# Substitutions in a nanobody against a LytTR family regulator

The target is a LytTR family transcriptional regulator from Absicoccus porci.

Target sequence: MKVVYEQVHEMEEESAYIRAVEKTSTIQSAIDLLKSGDGVIWCRHQNKIIRIPMHQIYYVESVDKHTYVYLMNTWYETKHRLYELENVLDPLFARCSKAMIINLRKVKQVQYEMGGRMRAELFNGEEVIISRSYVKEIKRRLDL

Starting nanobody, numbered sequentially rather than by an antibody scheme: EVQLVESGGGLVQAGGSLRLSCVASGITLSKYHMAWYRQPPGNERDWVATIRLDNTMYADSVKGRFTVSRDNAKNTLYLQMNSLEPEDTATYYCWDRANEIWGQGTLVTVSS

The two are predicted to dock like this:
Amino acid sequence: MKVVYEQVHEMEEESAYIRAVEKTSTIQSAIDLLKSGDGVIWCRHQNKIIRIPMHQIYYVESVDKHTYVYLMNTWYETKHRLYELENVLDPLFARCSKAMIINLRKVKQVQYEMGGRMRAELFNGEEVIISRSYVKEIKRRLDL
Amino acid sequence: EVQLVESGGGLVQAGGSLRLSCVASGITLSKYHMAWYRQPPGNERDWVATIRLDNTMYADSVKGRFTVSRDNAKNTLYLQMNSLEPEDTATYYCWDRANEIWGQGTLVTVSS
Repeated sequence: MKVVYEQVHEMEEESAYIRAVEKTSTIQSAIDLLKSGDGVIWCRHQNKIIRIPMHQIYYVESVDKHTYVYLMNTWYETKHRLYELENVLDPLFARCSKAMIINLRKVKQVQYEMGGRMRAELFNGEEVIISRSYVKEIKRRLDL
Repeated sequence: EVQLVESGGGLVQAGGSLRLSCVASGITLSKYHMAWYRQPPGNERDWVATIRLDNTMYADSVKGRFTVSRDNAKNTLYLQMNSLEPEDTATYYCWDRANEIWGQGTLVTVSS
């Protein structure tokens, strides 16, 4: 099988494309290995438990003892606590405040503010604040 | 320099209505995740309602009676409270989730 590697920028979406005559056990094992980085968060919606792919998540927030997972235009509740999600979410998620974890892939631009905070504009037009104590680590992650 | 100022509270009889306002400065409300909370006398703050982009969510205790909205031209968040009950008596706070900024609060008293 011909294999091609291309390096992309840290914040770009990674992908794999496999063409084969048949999905052999070896190919299935490679698919499973590659997908181990495409985690999901189980959330609740009405009477259902639904699977939310991590790449669709904009940010996660703790509100009044509930944890919410926010997508482009909607959100769902999860049973996971924020600290548990820090261990489960992939490395391009980062804590940006006491109550929020942001998906750095969704940050369109940032602006420095007085008092040592950063204002982040997300690709859906939303703005969030990166609290002062979290700015240094997020700057490192964004290579700023 | 984010500032949130609530108003519109007061004394109202059960079954009545009030509209609370929260005027914001230093942020653009349409871009931010905003919420209303309330603190009953002698109790902890409870979440009431959230507005995010064009979507709203409500606590079960107020669903169908309260409506959150915003006026982008006035940079003002509203809470329309209908069919008020004595259990709705509380100080109501506007909350900017991102900045972790509370307003000063406005007192709502519902008499029976």

Every structure and binding outcome here is predicted by computation, not measured.

## Trial 1: T56S

Is T56S expected to enhance or reduce affinity?

Prediction: Enhance it. In the binder's CDR2, Thr56 only grazes target Trp75, and Ser56, which keeps the hydroxyl but drops the methyl, makes no lasting contact. The contacts do not explain the gain. This variant becomes the template, the best design so far, on which the next trial is built and judged.

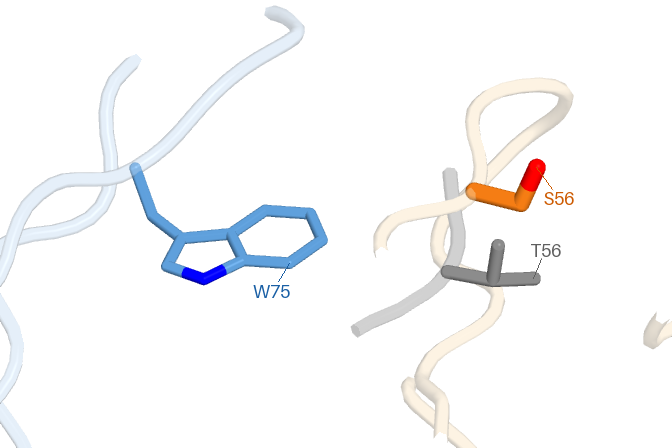
T56S near target Trp75, with the old side chain gray, the new one orange and target residues blue. Dashes in these pictures mark polar contacts in a single prediction; only those that persist from model to model count as bonds in the text.

## Trial 2: M57R

Is the M57R variant predicted to be the better binder?

Prediction: Yes, better. Met57 in CDR2 rests against target Trp75. Arg57 keeps that packing and adds hydrogen bonds to target Thr74 and the Trp75 backbone. Arginine plausibly suits the site because its long stem can lie along the ring while its tip reaches polar partners. M57R joins the template.

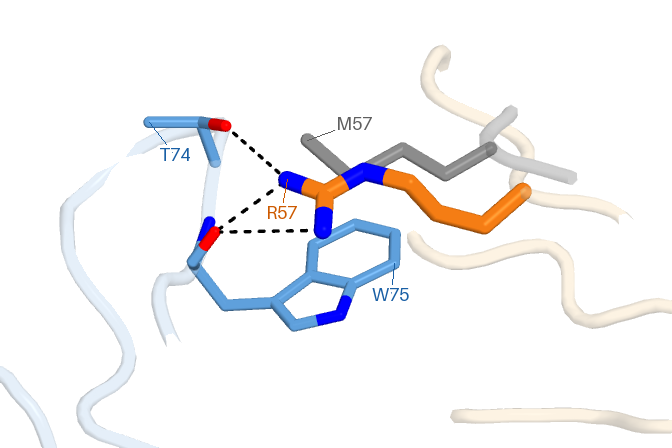
M57R with target Thr74 and Trp75.

## Trial 3: H33N

Is predicted binding diminished in the H33N variant?

Prediction: No, it is enhanced. His33 in CDR1 packs against target Tyr70, whereas the smaller Asn33 hydrogen-bonds to it. The amide may be the better partner for the tyrosine in these particular surroundings. H33N is carried forward with T56S+M57R.

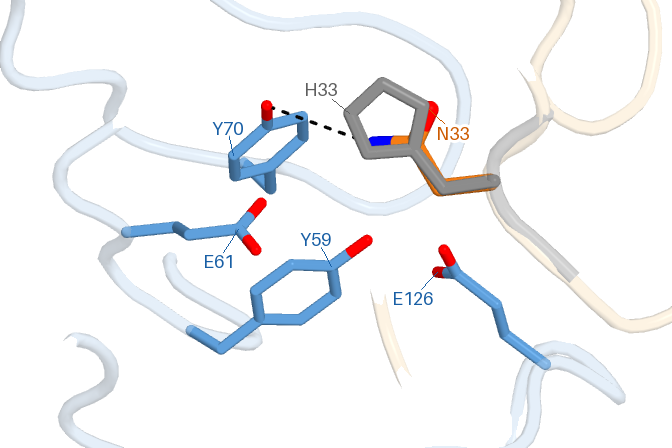
H33N among target Tyr59, Glu61, Tyr70 and Glu126.

## Trial 4: R97P

Should we expect R97P to raise affinity or lower it?

Prediction: Lower it sharply. Arg97 in CDR3 lies against target Glu61 and Val63 and hydrogen-bonds to Tyr70. Pro97 touches target Glu61 and Met100 but cannot donate a hydrogen bond. Binder Tyr37, in the framework, also loses its bond to target Asp64, and binder Thr50 and Arg52 come off target Trp75. This template apparently cannot absorb those losses, and it keeps Arg97.

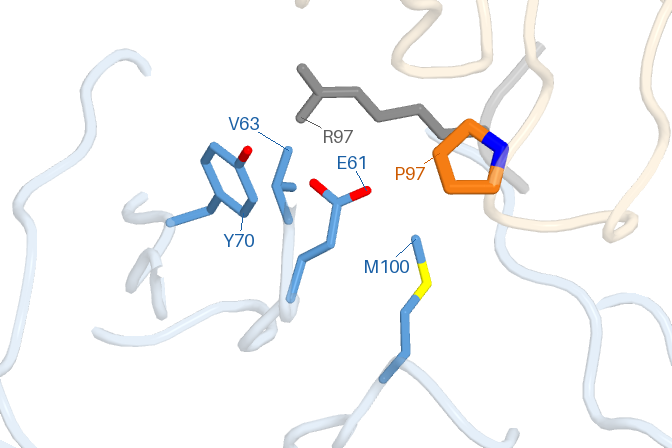
R97P with target Glu61, Val63, Tyr70 and Met100.

## Trial 5: L53G

Is the L53G variant predicted to bind better than the template?

Prediction: No, far worse. Leu53 in CDR2 only brushes target Met72, Asn73, Asn124 and Glu126. Gly53 has no steady contact, the binder shifts on the target, and its Tyr37 loses the bond to target Asp64. Leucine may help seat the loop in a way that flexible glycine cannot. Leu53 stays.

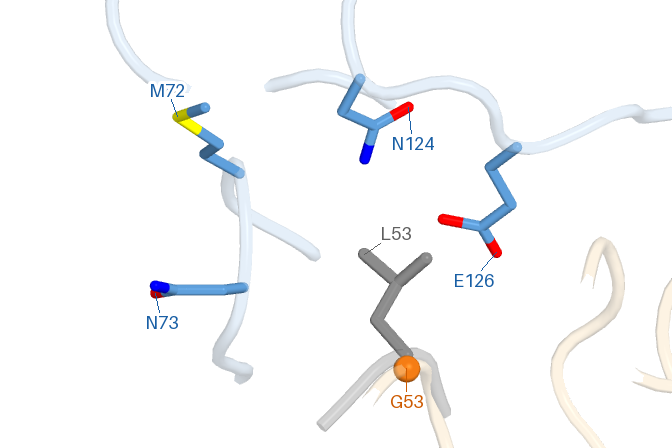
L53G near target Met72, Asn73, Asn124 and Glu126.

## Trial 6: R97F

Does R97F diminish modelled binding?

Prediction: Yes, it does. Phe97 preserves the CDR3 packing against target Glu61 and Val63, but its ring cannot replace the hydrogen bond to Tyr70. Binder Arg57 also loses its bond to target Thr74. As with proline, the result suggests that this template benefits from a donor at position 97. The substitution is dropped.

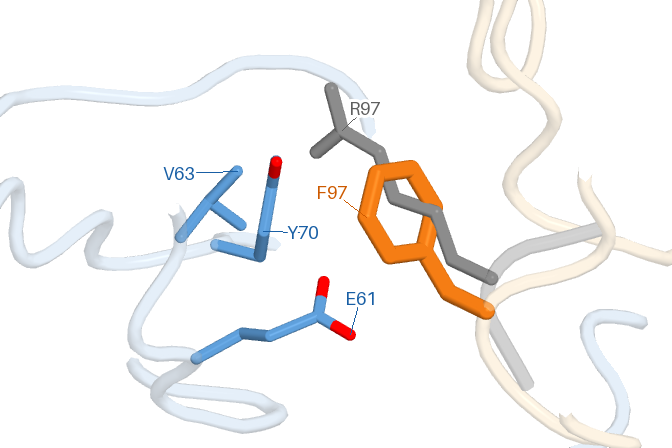
R97F beside target Glu61, Val63 and Tyr70.

## Trial 7: N99W

Is N99W expected to be affinity-enhancing or affinity-reducing?

Prediction: Neither. Asn99 in CDR3 hydrogen-bonds to target Arg117 and touches Ile129. Trp99 gives up the bond and spreads across target Glu113, Arg117 and Ile129. Broader packing may roughly repay the lost polar contact, though contacts elsewhere change too. The template is unchanged.

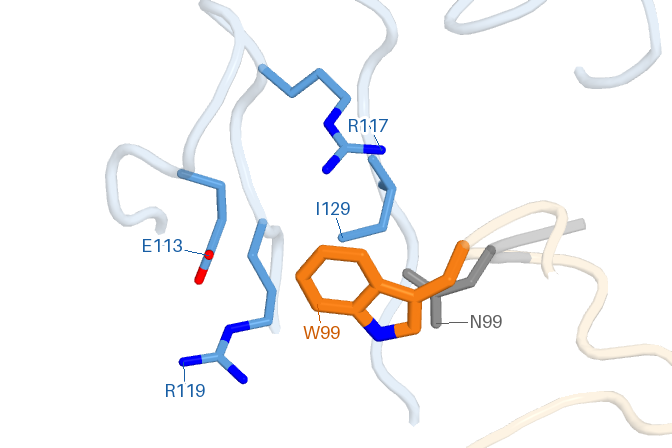
N99W with target Glu113, Arg117, Arg119 and Ile129.

## Trial 8: R57V

Does R57V give the better predicted binder?

Prediction: No, a far worse one. Val57 in CDR2 packs against target Tyr68 and Trp75 but cannot make arginine's hydrogen bonds to Thr74 and the Trp75 backbone. Binder Thr50 and Arg52 also lose their hold on target Trp75. The short side chain seems to offer too little in return, and Arg57 stays.

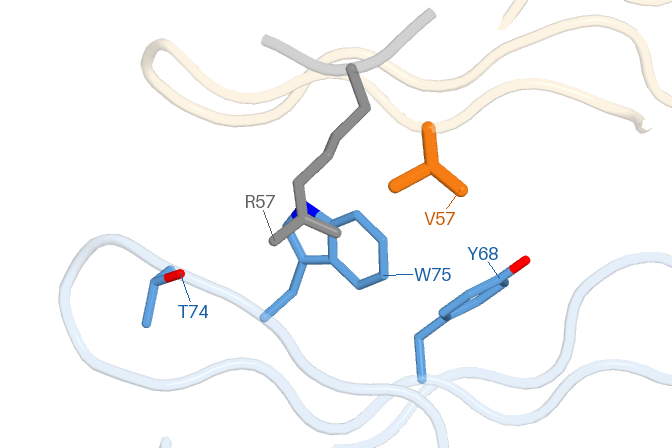
R57V beside target Tyr68, Thr74 and Trp75.

## Trial 9: R57I

Is computed binding diminished in the R57I variant?

Prediction: No, it is about the same. Ile57 forfeits the same hydrogen bonds as valine, yet reaches target Tyr70 as well as Tyr68 and Trp75. Fuller contact with this aromatic patch may compensate, perhaps helped by a new bond from binder Asn33 to target Tyr59. With no clear gain, the template keeps Arg57.

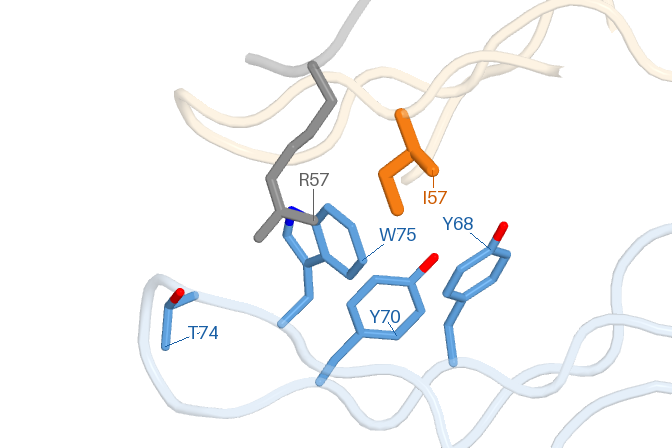
R57I among target Tyr68, Tyr70, Thr74 and Trp75.

## Trial 10: N99F

Would we expect N99F to strengthen or weaken binding?

Prediction: Weaken it. Phe99 in CDR3 trades the hydrogen bond to target Arg117 for packing against Glu113, Arg117 and Ile129. Tryptophan makes the same trade without penalty, so these contacts alone do not explain why the smaller ring fares worse. Asn99 is retained.

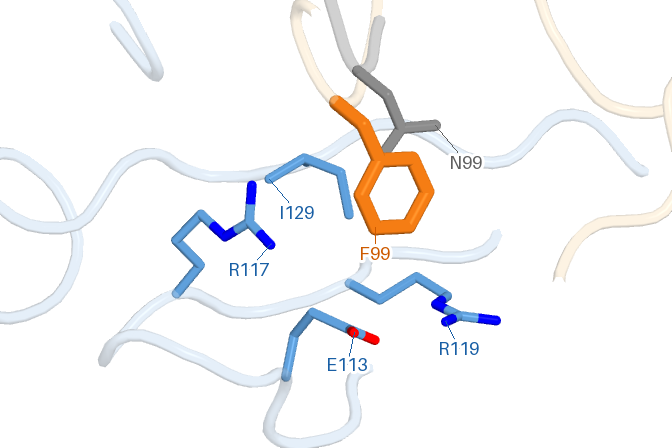
N99F with target Glu113, Arg117, Arg119 and Ile129.

## Trial 11: Y32L

Is the Y32L variant predicted to be the stronger binder?

Prediction: No, much weaker. Tyr32 in CDR1 both leans on target Glu127 and hydrogen-bonds to it. Leu32 still touches the glutamate but has no polar group to offer, which probably accounts for part of the loss. The bond from binder Tyr37 to target Asp64 also disappears. Tyr32 stays.

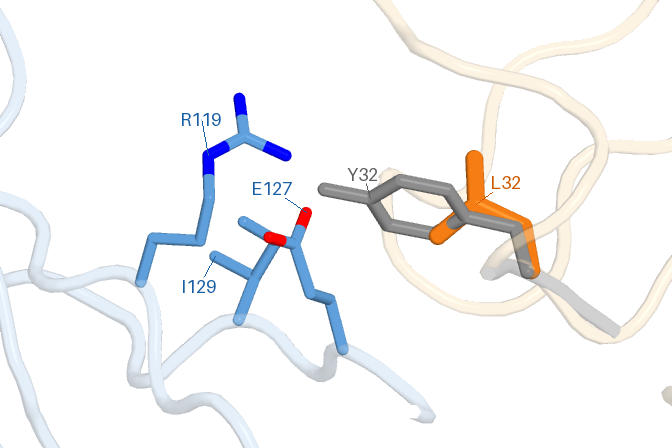
Y32L near target Arg119, Glu127 and Ile129.

## Trial 12: Y32W

Is predicted binding to the target diminished by Y32W?

Prediction: Yes, diminished. Trp32 leaves target Glu127 and settles against Asn124, Gly125 and Glu126. It costs less than leucine, but both replacements lose the hydrogen bond to Glu127, suggesting that tyrosine contributes more than bulk or an aromatic ring. The template keeps Tyr32.

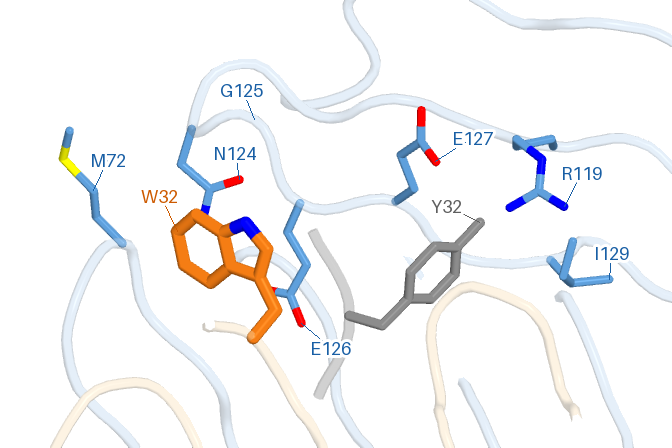
Y32W with target residues including Asn124, Gly125, Glu126 and Glu127.

## Trial 13: R57L

Is R57L expected to increase or decrease affinity?

Prediction: Decrease it greatly. Like valine, Leu57 in CDR2 contacts target Tyr68 and Trp75 while losing the bonds to Thr74 and the Trp75 backbone. Of the branched replacements, only isoleucine reaches target Tyr70, and only isoleucine matches arginine. Shape therefore seems to matter more than hydrophobicity alone. Arg57 remains.

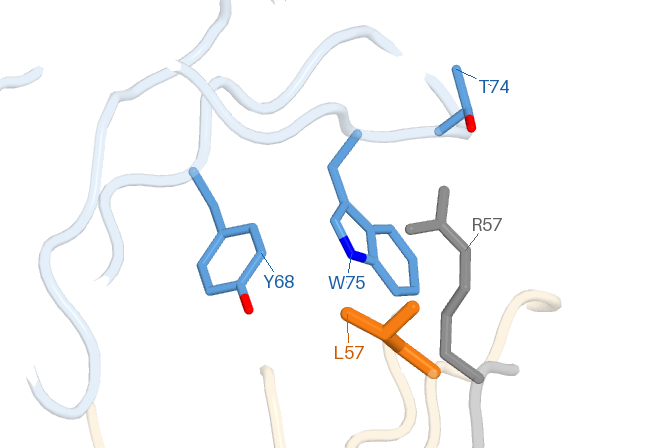
R57L beside target Tyr68, Thr74 and Trp75.

## Trial 14: N55W

Is the N55W variant predicted to improve on the template?

Prediction: No, it is far worse. Asn55 in CDR2 hydrogen-bonds to the backbone of target Asn73 and sits against Trp75. With Trp55, the binder cannot be placed reliably, so there are no new contacts to interpret. A bulky ring may not fit where the small amide does. Asn55 is kept.

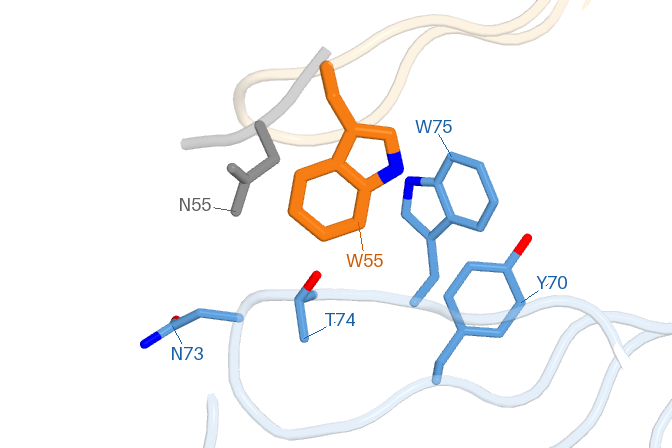
N55W near target Tyr70, Asn73, Thr74 and Trp75.

## Trial 15: N33H+R97P

Is modelled binding diminished in the N33H+R97P variant?

Prediction: No, it is enhanced. In CDR1, Asn33 hydrogen-bonds to target Tyr70, while the restored His33 bonds to Tyr59 and Glu61 and packs against Tyr59 and Tyr70. In CDR3, Pro97 gives up arginine's packing and its bond to target Tyr70, and only skims Glu61 and Met100. Elsewhere, binder Gly26 gains a backbone hydrogen bond to target Arg119, and framework Arg45 forms a salt bridge with target Asp64.

Proline alone is far worse in trial 4, and that variant differs from this one only at position 33. Yet alongside Arg97, asparagine beats histidine. The two positions appear to depend on each other, perhaps because both face the target around Glu61 and Tyr70. Both substitutions enter the template.

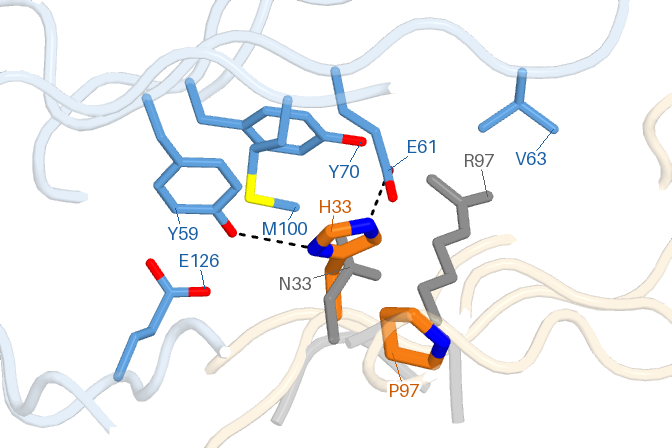
N33H+R97P with target Tyr59, Glu61, Val63, Tyr70, Met100 and Glu126.

## Trial 16: K31T

Should K31T be expected to enhance affinity or reduce it?

Prediction: Reduce it severely. Lys31 in CDR1 holds target Glu127 through a salt bridge, packing and a hydrogen bond between their backbones. The Thr31 variant yields no trustworthy model of the complex. Short, uncharged threonine cannot form the salt bridge, a likely reason for the loss. Lys31 stays.

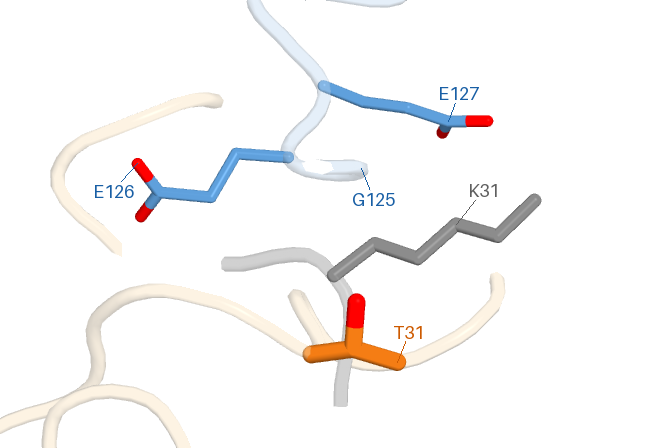
K31T, laid onto the template's pose, with target Gly125, Glu126 and Glu127.

## Trial 17: W95F+A98P

Is the W95F+A98P variant predicted to be the better binder?

Prediction: No, far worse. In CDR3, Trp95 hydrogen-bonds to target Glu61 and packs against Glu61 and Val63, whereas Phe95 makes no lasting contact. Binder Ala98 lightly touches target Arg117 and Ile129, and Pro98 is similarly marginal near Met100, Glu127 and Ile129. The binder's recently gained Gly26 and Arg45 interactions vanish too. The missing indole, a stiffened loop or both could be responsible, since neither substitution is tried alone. Neither is kept.

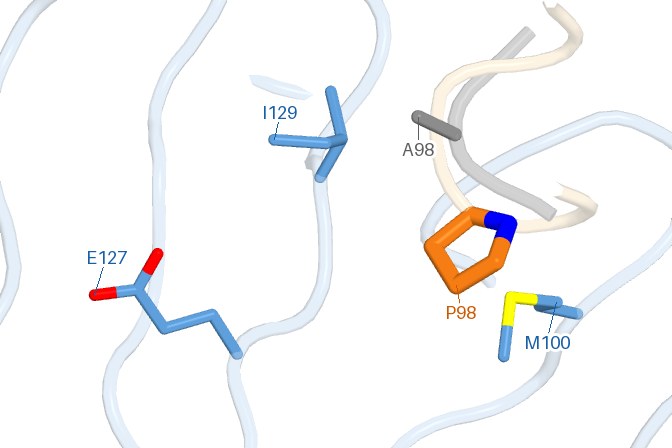
A98P near target Met100, Glu127 and Ile129.

## Trial 18: N55F+E100N

Is N55F+E100N expected to tighten or loosen binding?

Prediction: Loosen it greatly. In the template, CDR2 Asn55 bonds to the backbone of target Asn73 and touches Trp75. CDR3 Glu100 bonds to target Ser97 and the Ala99 backbone and packs against Ala99, despite lying near the like charge of Glu61. The variant's placement is too uncertain to show what Phe55 or Asn100 does. The result echoes N55W, but cannot be assigned to either substitution, and the template stands.

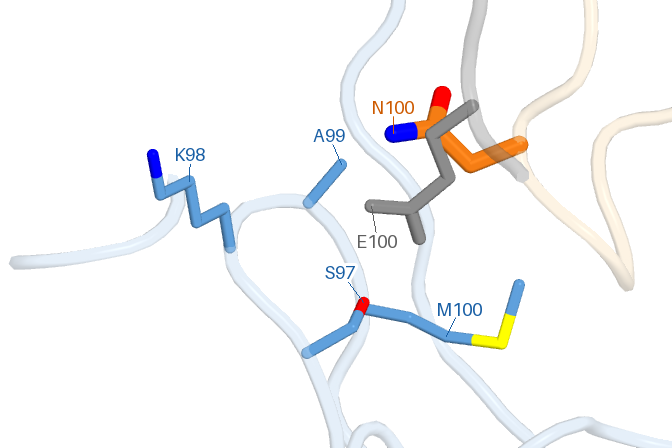
E100N, laid onto the template's pose, with target Ser97, Lys98, Ala99 and Met100.

## The final design and what this target wants

The best design overall comes from trial 15 and is predicted to bind far better than the start, with a confidently modelled interface. It carries T56S+M57R+R97P, position 33 having returned to histidine.

Final sequence: EVQLVESGGGLVQAGGSLRLSCVASGITLSKYHMAWYRQPPGNERDWVATIRLDNSRYADSVKGRFTVSRDNAKNTLYLQMNSLEPEDTATYYCWDPANEIWGQGTLVTVSS

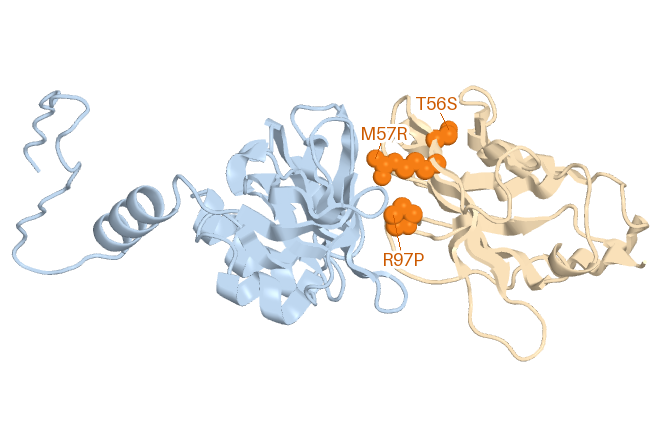
The final complex, with the target pale blue, the binder pale orange and the side chains that differ from the start as orange spheres.

In CDR1, the predictions favor a long, positive side chain at position 31 and a hydrogen-bonding tyrosine at 32, both engaging target Glu127. In CDR2, they favor side chains that combine packing against target Trp75 with hydrogen bonds to the nearby backbone, as the small Asn55 and the long Arg57 do. Isoleucine is a comparable alternative at 57, and serine is preferred to threonine at 56. Binder Arg52, never varied, also engages this patch and forms a salt bridge with target Glu126.

Around target Tyr59, Glu61 and Tyr70, the predictions favor choosing binder positions 33 and 97 together, with histidine and proline the best pairing tried. Binder Trp95 and Glu100 add packing and hydrogen bonds, though their separate contributions are untested, while framework Tyr37, Arg45 and Trp102 cover target Val63 and Asp64.

The predictions argue against threonine at binder position 31, leucine or tryptophan at 32, glycine at 53, a bulky ring at 55, valine or leucine at 57, phenylalanine at 99, and either proline or phenylalanine at 97 when position 33 is asparagine.